Tuning a helical minibinder against FlgN

FlgN is a bacterial chaperone involved in flagellar assembly. The site in question is a largely helical surface, with hydrophobic and small side chains bordered by charged ones.

Target sequence: MSVDLNNFEVLLREERALYTRILEKLNELIKAGRMKDGDKISEITSELITIESDASRREEEMTDLVHKTAEKIGIEPTNFKLSLLDKEGKYVSGIDELRRLVSEVARSAAEASGVLSANVEIIEETVKILESLDARAGGYGPEKAKPFSSKLLDRSA

Starting binder, 93 residues in three helices: MSDDDDDDDIKKKLKKLKKQAKEAVLLPGLIFIRIAGIKPDDDDDDEIAKEFKKEFKKKVKAFKKDDDDDDDDKRYARLLKKLADDLDDLEDD

Here is the predicted structure of the unmutated complex.
Amino acid sequence: MSVDLNNFEVLLREERALYTRILEKLNELIKAGRMKDGDKISEITSELITIESDASRREEEMTDLVHKTAEKIGIEPTNFKLSLLDKEGKYVSGIDELRRLVSEVARSAAEASGVLSANVEIIEETVKILESLDARAGGYGPEKAKPFSSKLLDRSA
Amino acid sequence: MSDDDDDDDIKKKLKKLKKQAKEAVLLPGLIFIRIAGIKPDDDDDDEIAKEFKKEFKKKVKAFKKDDDDDDDDKRYARLLKKLADDLDDLEDD
């Protein structure tokens, strides 16, 4: 009963490379978010959209390989684990590295979400201040924190 | 006489900036949700993933409710719809 493990090795390597790219971009996004650099944030977001499309495709490939392999060895796909076929531990380090990468990406994604949500709050506050100034004659100046990056308030196009 | 035109231009730029900032929030969450779906052993770190997924789902719903029909950026609207659909799919099983 021969199962081709080379396809799993290829997909695992590609997954590690993918999550390494994602981690790099998330760390860049966190830095850009803290600097409130809206142009850089937009550039990184565009790159991440492309990477996400790749991630979706690789997810389908892995699911398909798991289902085909589970059928070949006579188990249900939900019970499939690569360790069932990898008794010599050939892929253990690669799986451990992937697990580590997944954890780092999760932490960076949560941090990026928090930093960027704070930026949304600043922009919403700026809008409220400007609307308040429109409504008031004589206009007391706001004593608020500096607004989001002036590059984003330039004539963008 | 031109002061009214300047105010409208500033408000339009701020609305666009707000959508760009919201788009930037959504993409890390999409990445996180895909990671949570591929974790091979869900027993150990699953609580953190579930909590973030729950918090992010609330954020997506808030953005979707706040999103008006004045939609100049189809990329933001498409991302938001995709996330809402993906979150529903994860919940439905």

All structures here are computed rather than measured, as is every verdict on whether a mutation helps, hurts or makes no difference. Each round mutates the best design so far, which I'll call the baseline.

Round 1 is V25I, in the binder's first helix, where Val25 rests against the target's Leu116. Placed in the baseline, it shifts predicted binding favorably and is kept. Ile25 holds on to Leu116 and also reaches target Ser117, so the extra carbon probably fills a little spare room.

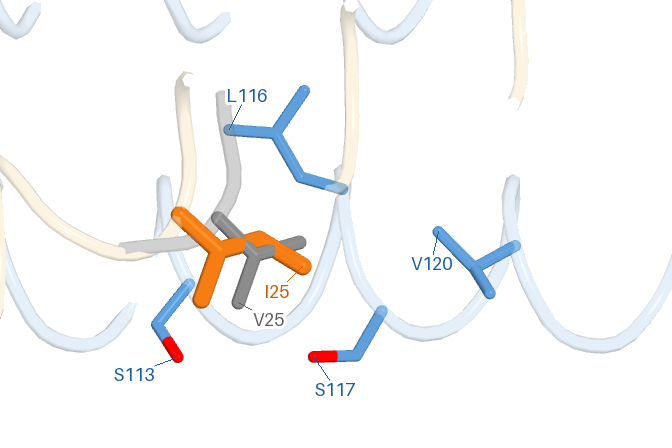
V25I beside target Leu116 and Ser117, with the old side chain gray, the new one orange and target residues blue. Here and below, any dashes link polar atoms that lie close in one sampled model; a bond that most other predictions lack is treated as absent in the text.

Round 2 pairs K22P with I25V. Binder Lys22 lies against target Val120, and Ile25 against Leu116 and Ser117. After these mutations, the binder is expected to show a large loss in affinity, and no reliable bound structure emerges. This variant is simply the starting design plus Pro22, which points to the proline. Lacking a backbone NH, it likely disrupts the helix.

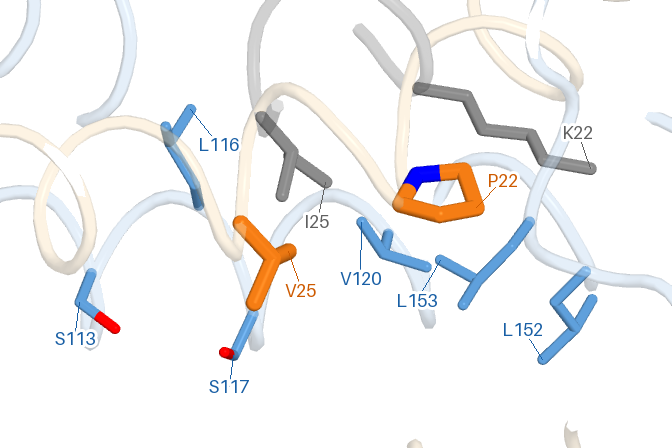
K22P and I25V near target Leu116, Ser117 and Val120.

Round 3 combines L17Q and K18Y in the first helix. Leu17 touches the target's Lys36 and Ile123, while Lys18 touches its Val120 and Ile123 and forms a salt bridge with its Glu124. There is reason to expect that the pair makes binding much weaker. The binder can no longer be placed with confidence, and losing either the hydrophobic contact or the charge pair could be responsible.

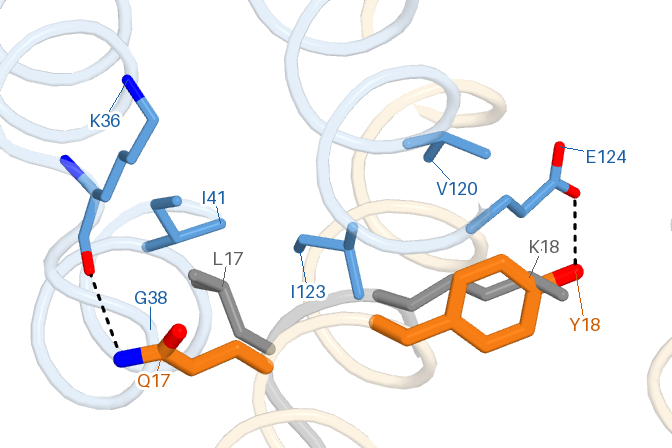
L17Q and K18Y with target Lys36, Val120, Ile123 and Glu124.

Round 4 tries L17E and I35V. Leu17 again starts against target Lys36 and Ile123, and Ile35, further along the helix, against target Val102 and Val105. Carrying both, the binder forms a far weaker modelled interaction than the baseline, with no dependable pose. Two variants with a polar residue at 17 have now fared badly, suggesting that it needs to be hydrophobic, though neither isolates that change.

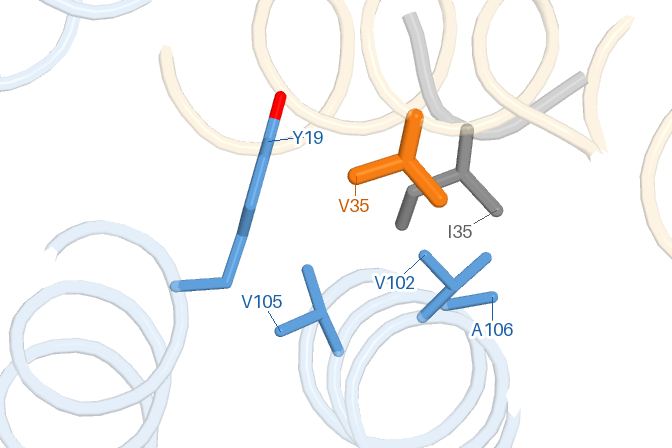
I35V among target Tyr19, Val102, Val105 and Ala106.

Round 5 is L27R, at a first-helix leucine nestled against target Thr45, Leu48 and Ile49. Modelled against the target, this variant shows a large loss in affinity, and its placement is uncertain. Target Glu52 is nearby, but the cost of burying a charge among aliphatic side chains probably outweighs any attraction to it.

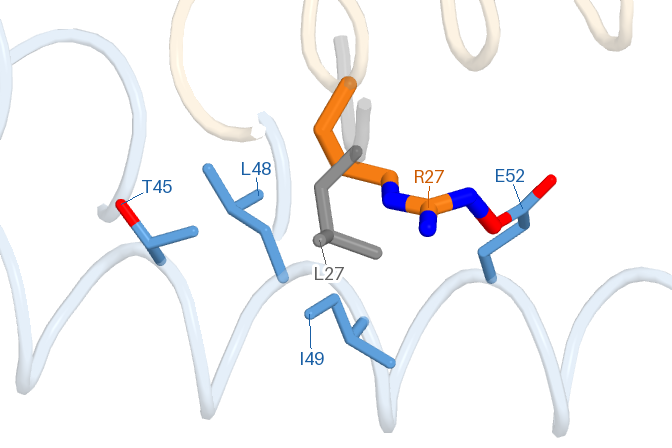
L27R with target Thr45, Leu48, Ile49 and Glu52.

Round 6 brings K11W and P40D. Lys11, early in the first helix, leans on target Leu130 and pairs with Asp134; Pro40, in the following loop, touches target Arg99. Together the mutations shift predicted binding sharply for the worse, leaving no trustworthy complex to inspect. A lost salt bridge, a bulky indole and a loosened loop are all plausible causes.

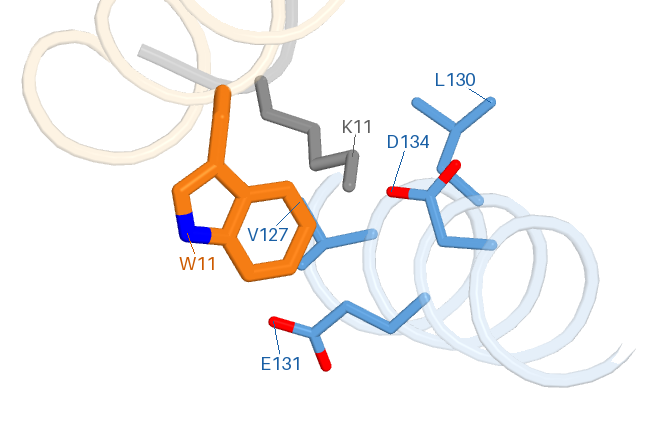
K11W, laid onto the earlier design's pose, near target Val127, Leu130, Glu131 and Asp134.

Round 7 moves to the second helix with E55W. Glu55 has no consistent contact with the target. After the mutation, the binder is predicted to gain affinity, so Trp55 joins Ile25 in the baseline. The ring settles on target Ser113 and the binder shifts, bringing its Ala24 and Pro28 against target Leu29 and Leu26, while some contacts go, including the salt bridge from its Lys16 to target Asp39. A small serine plausibly leaves room for a broad ring to lie against the helix.

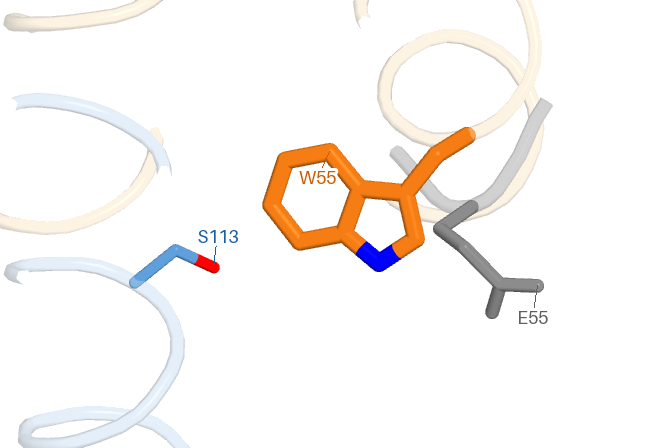
E55W beside target Ser113.

Round 8 is G37R, near the end of the first helix, where Gly37 only grazes target Glu59. There is reason to expect much weaker binding. No convincing pose results, so contacts cannot explain the loss. Arginine may be too large here, or the backbone may need glycine's flexibility.

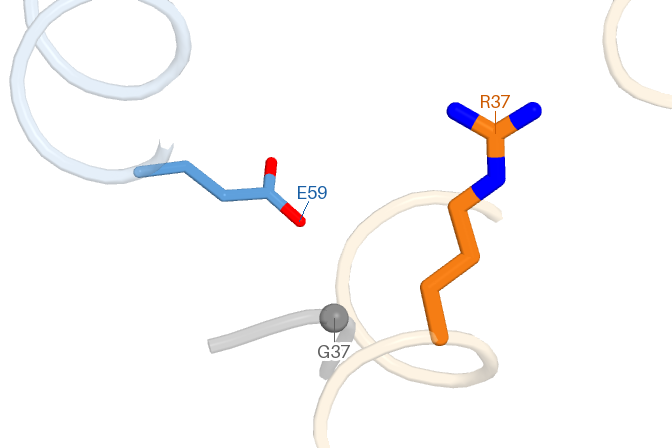
G37R beside target Glu59.

Round 9 is L30I, at a first-helix leucine lying against target Glu52. With it, the binder's computed interaction is far weaker than the baseline's, and the bound arrangement is unresolved. The two residues are the same size, so shape is the likely issue: isoleucine branches next to the backbone, which changes its packing and suits a helix less well.

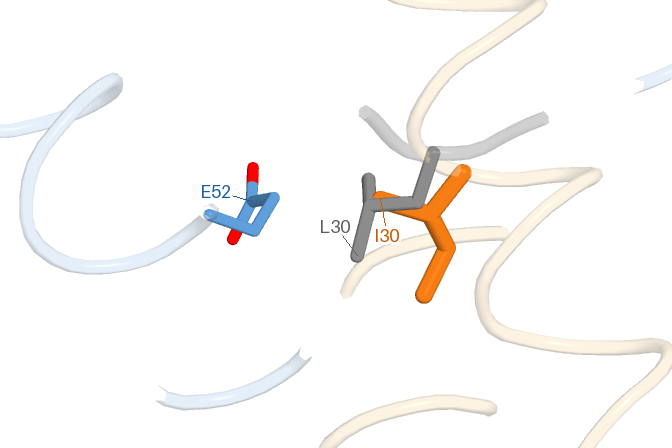
L30I beside target Glu52.

Round 10 changes two neighbors with L27M and P28A. Leu27 contacts the target's Thr45, Leu48 and Ile49, and Pro28 its Leu26 and Ala109. The prediction for this variant is a gain in affinity, and both mutations carry forward. Met27 keeps the leucine's partners and adds target Glu52, while Ala28 makes only glancing contact. The pose shifts, and binder Lys16 regains its salt bridge to target Asp39. Methionine's flexible reach, a more regular helix without proline, or both may account for the gain.

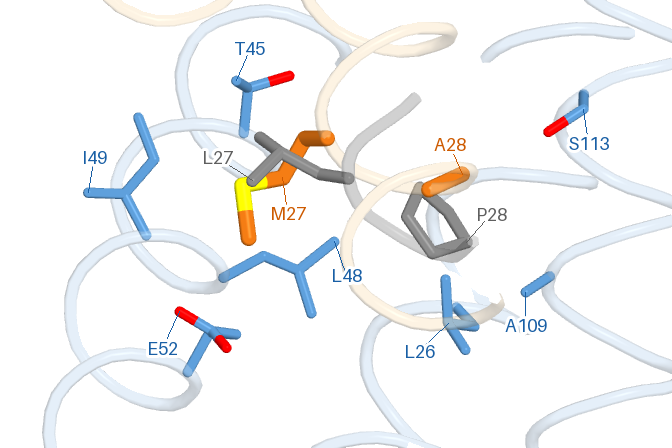
L27M and P28A with target Leu26, Thr45, Leu48, Ile49, Glu52 and Ala109.

Round 11 is K39Y, at a loop lysine with no lasting target contact. Placed in the baseline, it leaves predicted binding about where it was, and it is not kept. Tyr39 finds no steady partner either, which probably explains the tie despite some rearranged contacts elsewhere.

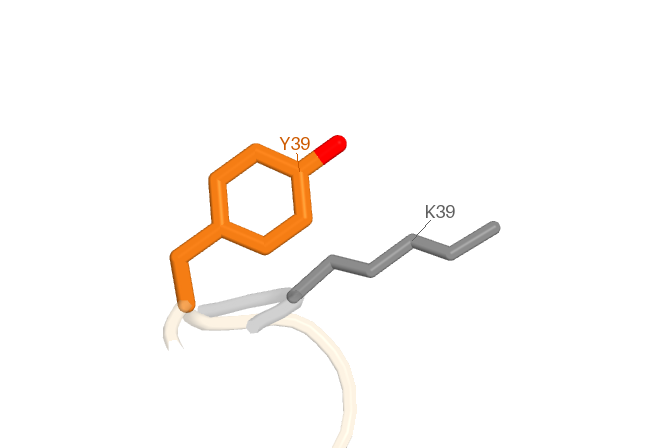
K39Y, with no target residue close enough to draw.

Round 12 pairs K22M with D45E. Lys22 rests on target Val120, and Asp45, in the second helix, just brushes target Ser103. After these changes, the binder is expected to lose affinity. Glu45 gains a hydrogen bond to Ser103, but Met22 hardly reaches Val120, and binder Lys15 loses its salt bridge to target Glu131. Those losses may outweigh the new bond, though neither mutation can be blamed alone.

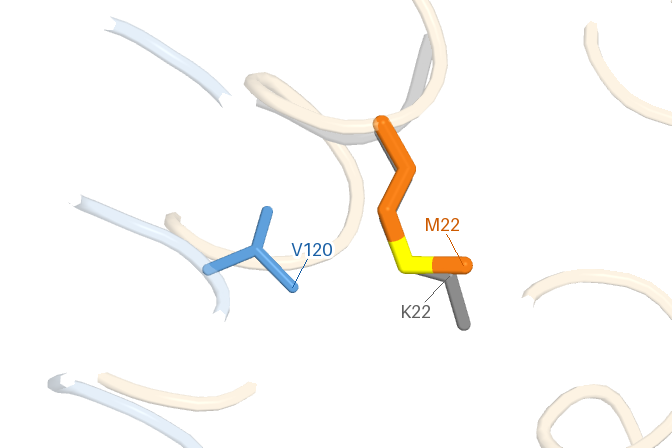
K22M beside target Val120.

Round 13 combines A21N and I25L, one turn apart on the first helix. Both old residues touch target Leu116, and Ile25 also meets Ser117. There is reason to expect stronger binding, and both mutations enter the baseline. Asn21 stays on Leu116 and adds a hydrogen bond to target Asn119, while Leu25 keeps the same partners as isoleucine. The amide pairing is an appealing explanation, but leucine's greater preference for helices could contribute too.

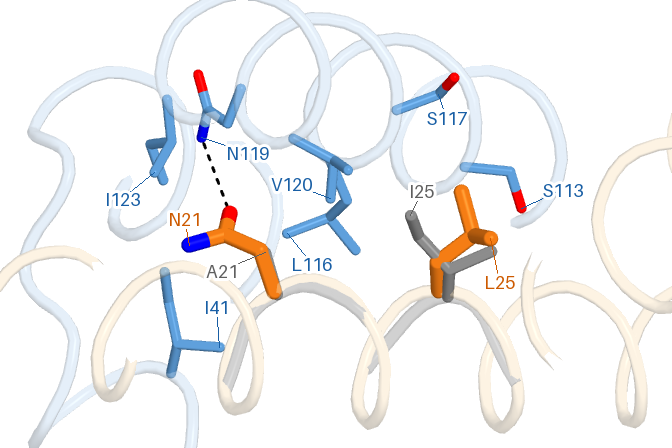
A21N and I25L with target Leu116, Ser117, Asn119 and Val120.

Round 14 is K22G alone, removing the side chain that lies on target Val120. Carrying it, the binder forms a far weaker predicted interaction than the baseline. Gly22 scarcely touches Val120, although binder Lys18 picks up a salt bridge to target Glu124. Lysine's hydrocarbon stem probably supplies useful packing, and glycine may also destabilize the helix.

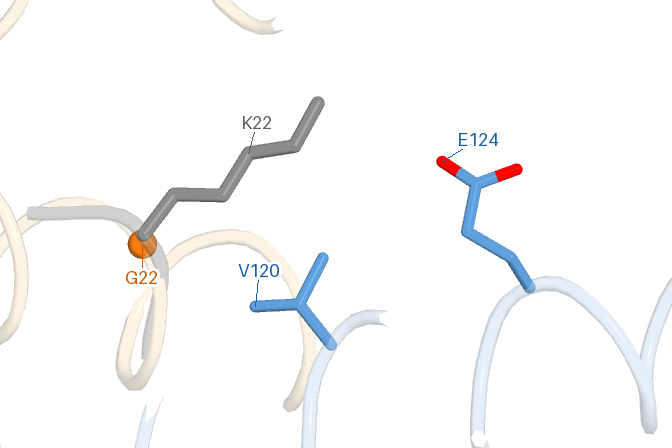
K22G near target Val120 and Glu124.

Round 15 makes F52Y and K59R in the second helix. Phe52 sits on the target's Ala110 and Ser113, while Lys59 hydrogen-bonds to its Ser117 and pairs with its Glu121. Modelled against the target, the variant loses affinity and is dropped. Both new residues retain those contacts, and Tyr52 even adds a hydrogen bond to Ser113. However, binder Glu23, Ile31 and Phe32 lose touch with target Thr45, Leu26 and Ala110, respectively, so the larger side chains may disturb the first helix's fit.

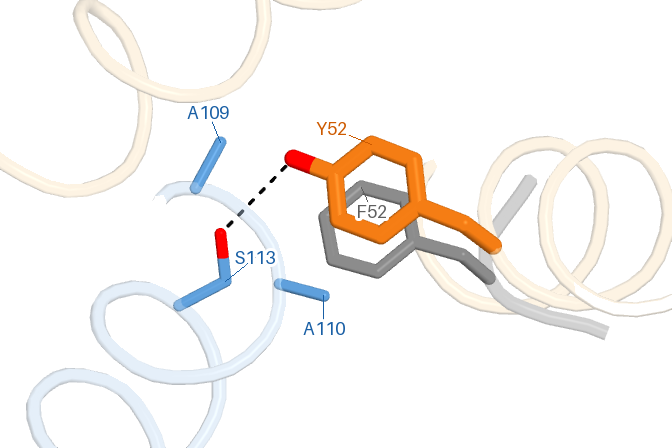
F52Y with target Ala109, Ala110 and Ser113.

The best design overall comes from round 13. It carries A21N, V25L, L27M, P28A and E55W relative to the start, and is predicted to bind far better.

Final sequence: MSDDDDDDDIKKKLKKLKKQNKEALLMAGLIFIRIAGIKPDDDDDDEIAKEFKKWFKKKVKAFKKDDDDDDDDKRYARLLKKLADDLDDLEDD

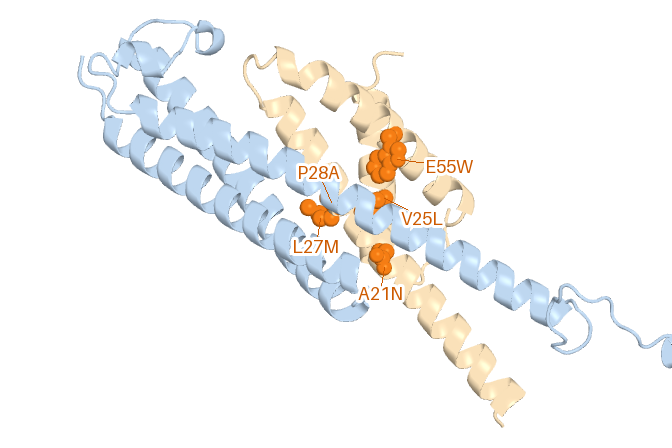
The whole final complex, with the target pale blue, the binder pale orange and side chains that differ from the start as orange spheres.

For this target, the predictions favor a long, unbroken first helix with a mostly hydrophobic face. Binder Leu14 and Leu17 cover the area around target Ile123, and leucine or isoleucine at 25 covers target Leu116 and Ser117. Binder Met27 and Ile31 meet target Leu48, while Phe32 and Ile35 lie along the target's stretch from Val102 to Ala110. Met27 is supported together with Ala28, and Leu25 together with Asn21, whose amide finds target Asn119.

On the binder's second helix, the models favor tryptophan at 55 over target Ser113, with Phe52 and Lys59 left as they are. They also favor retaining the binder's Lys22, Leu30 and Gly37 and, less certainly, Lys11 opposite target Asp134.

The changes to avoid, by these predictions, are proline or glycine at binder position 22, arginine at 27 or 37, isoleucine at 30, and probably polar residues at 17. A new hydrogen bond is not enough on its own, so check what happens to the surrounding packing whenever you add one.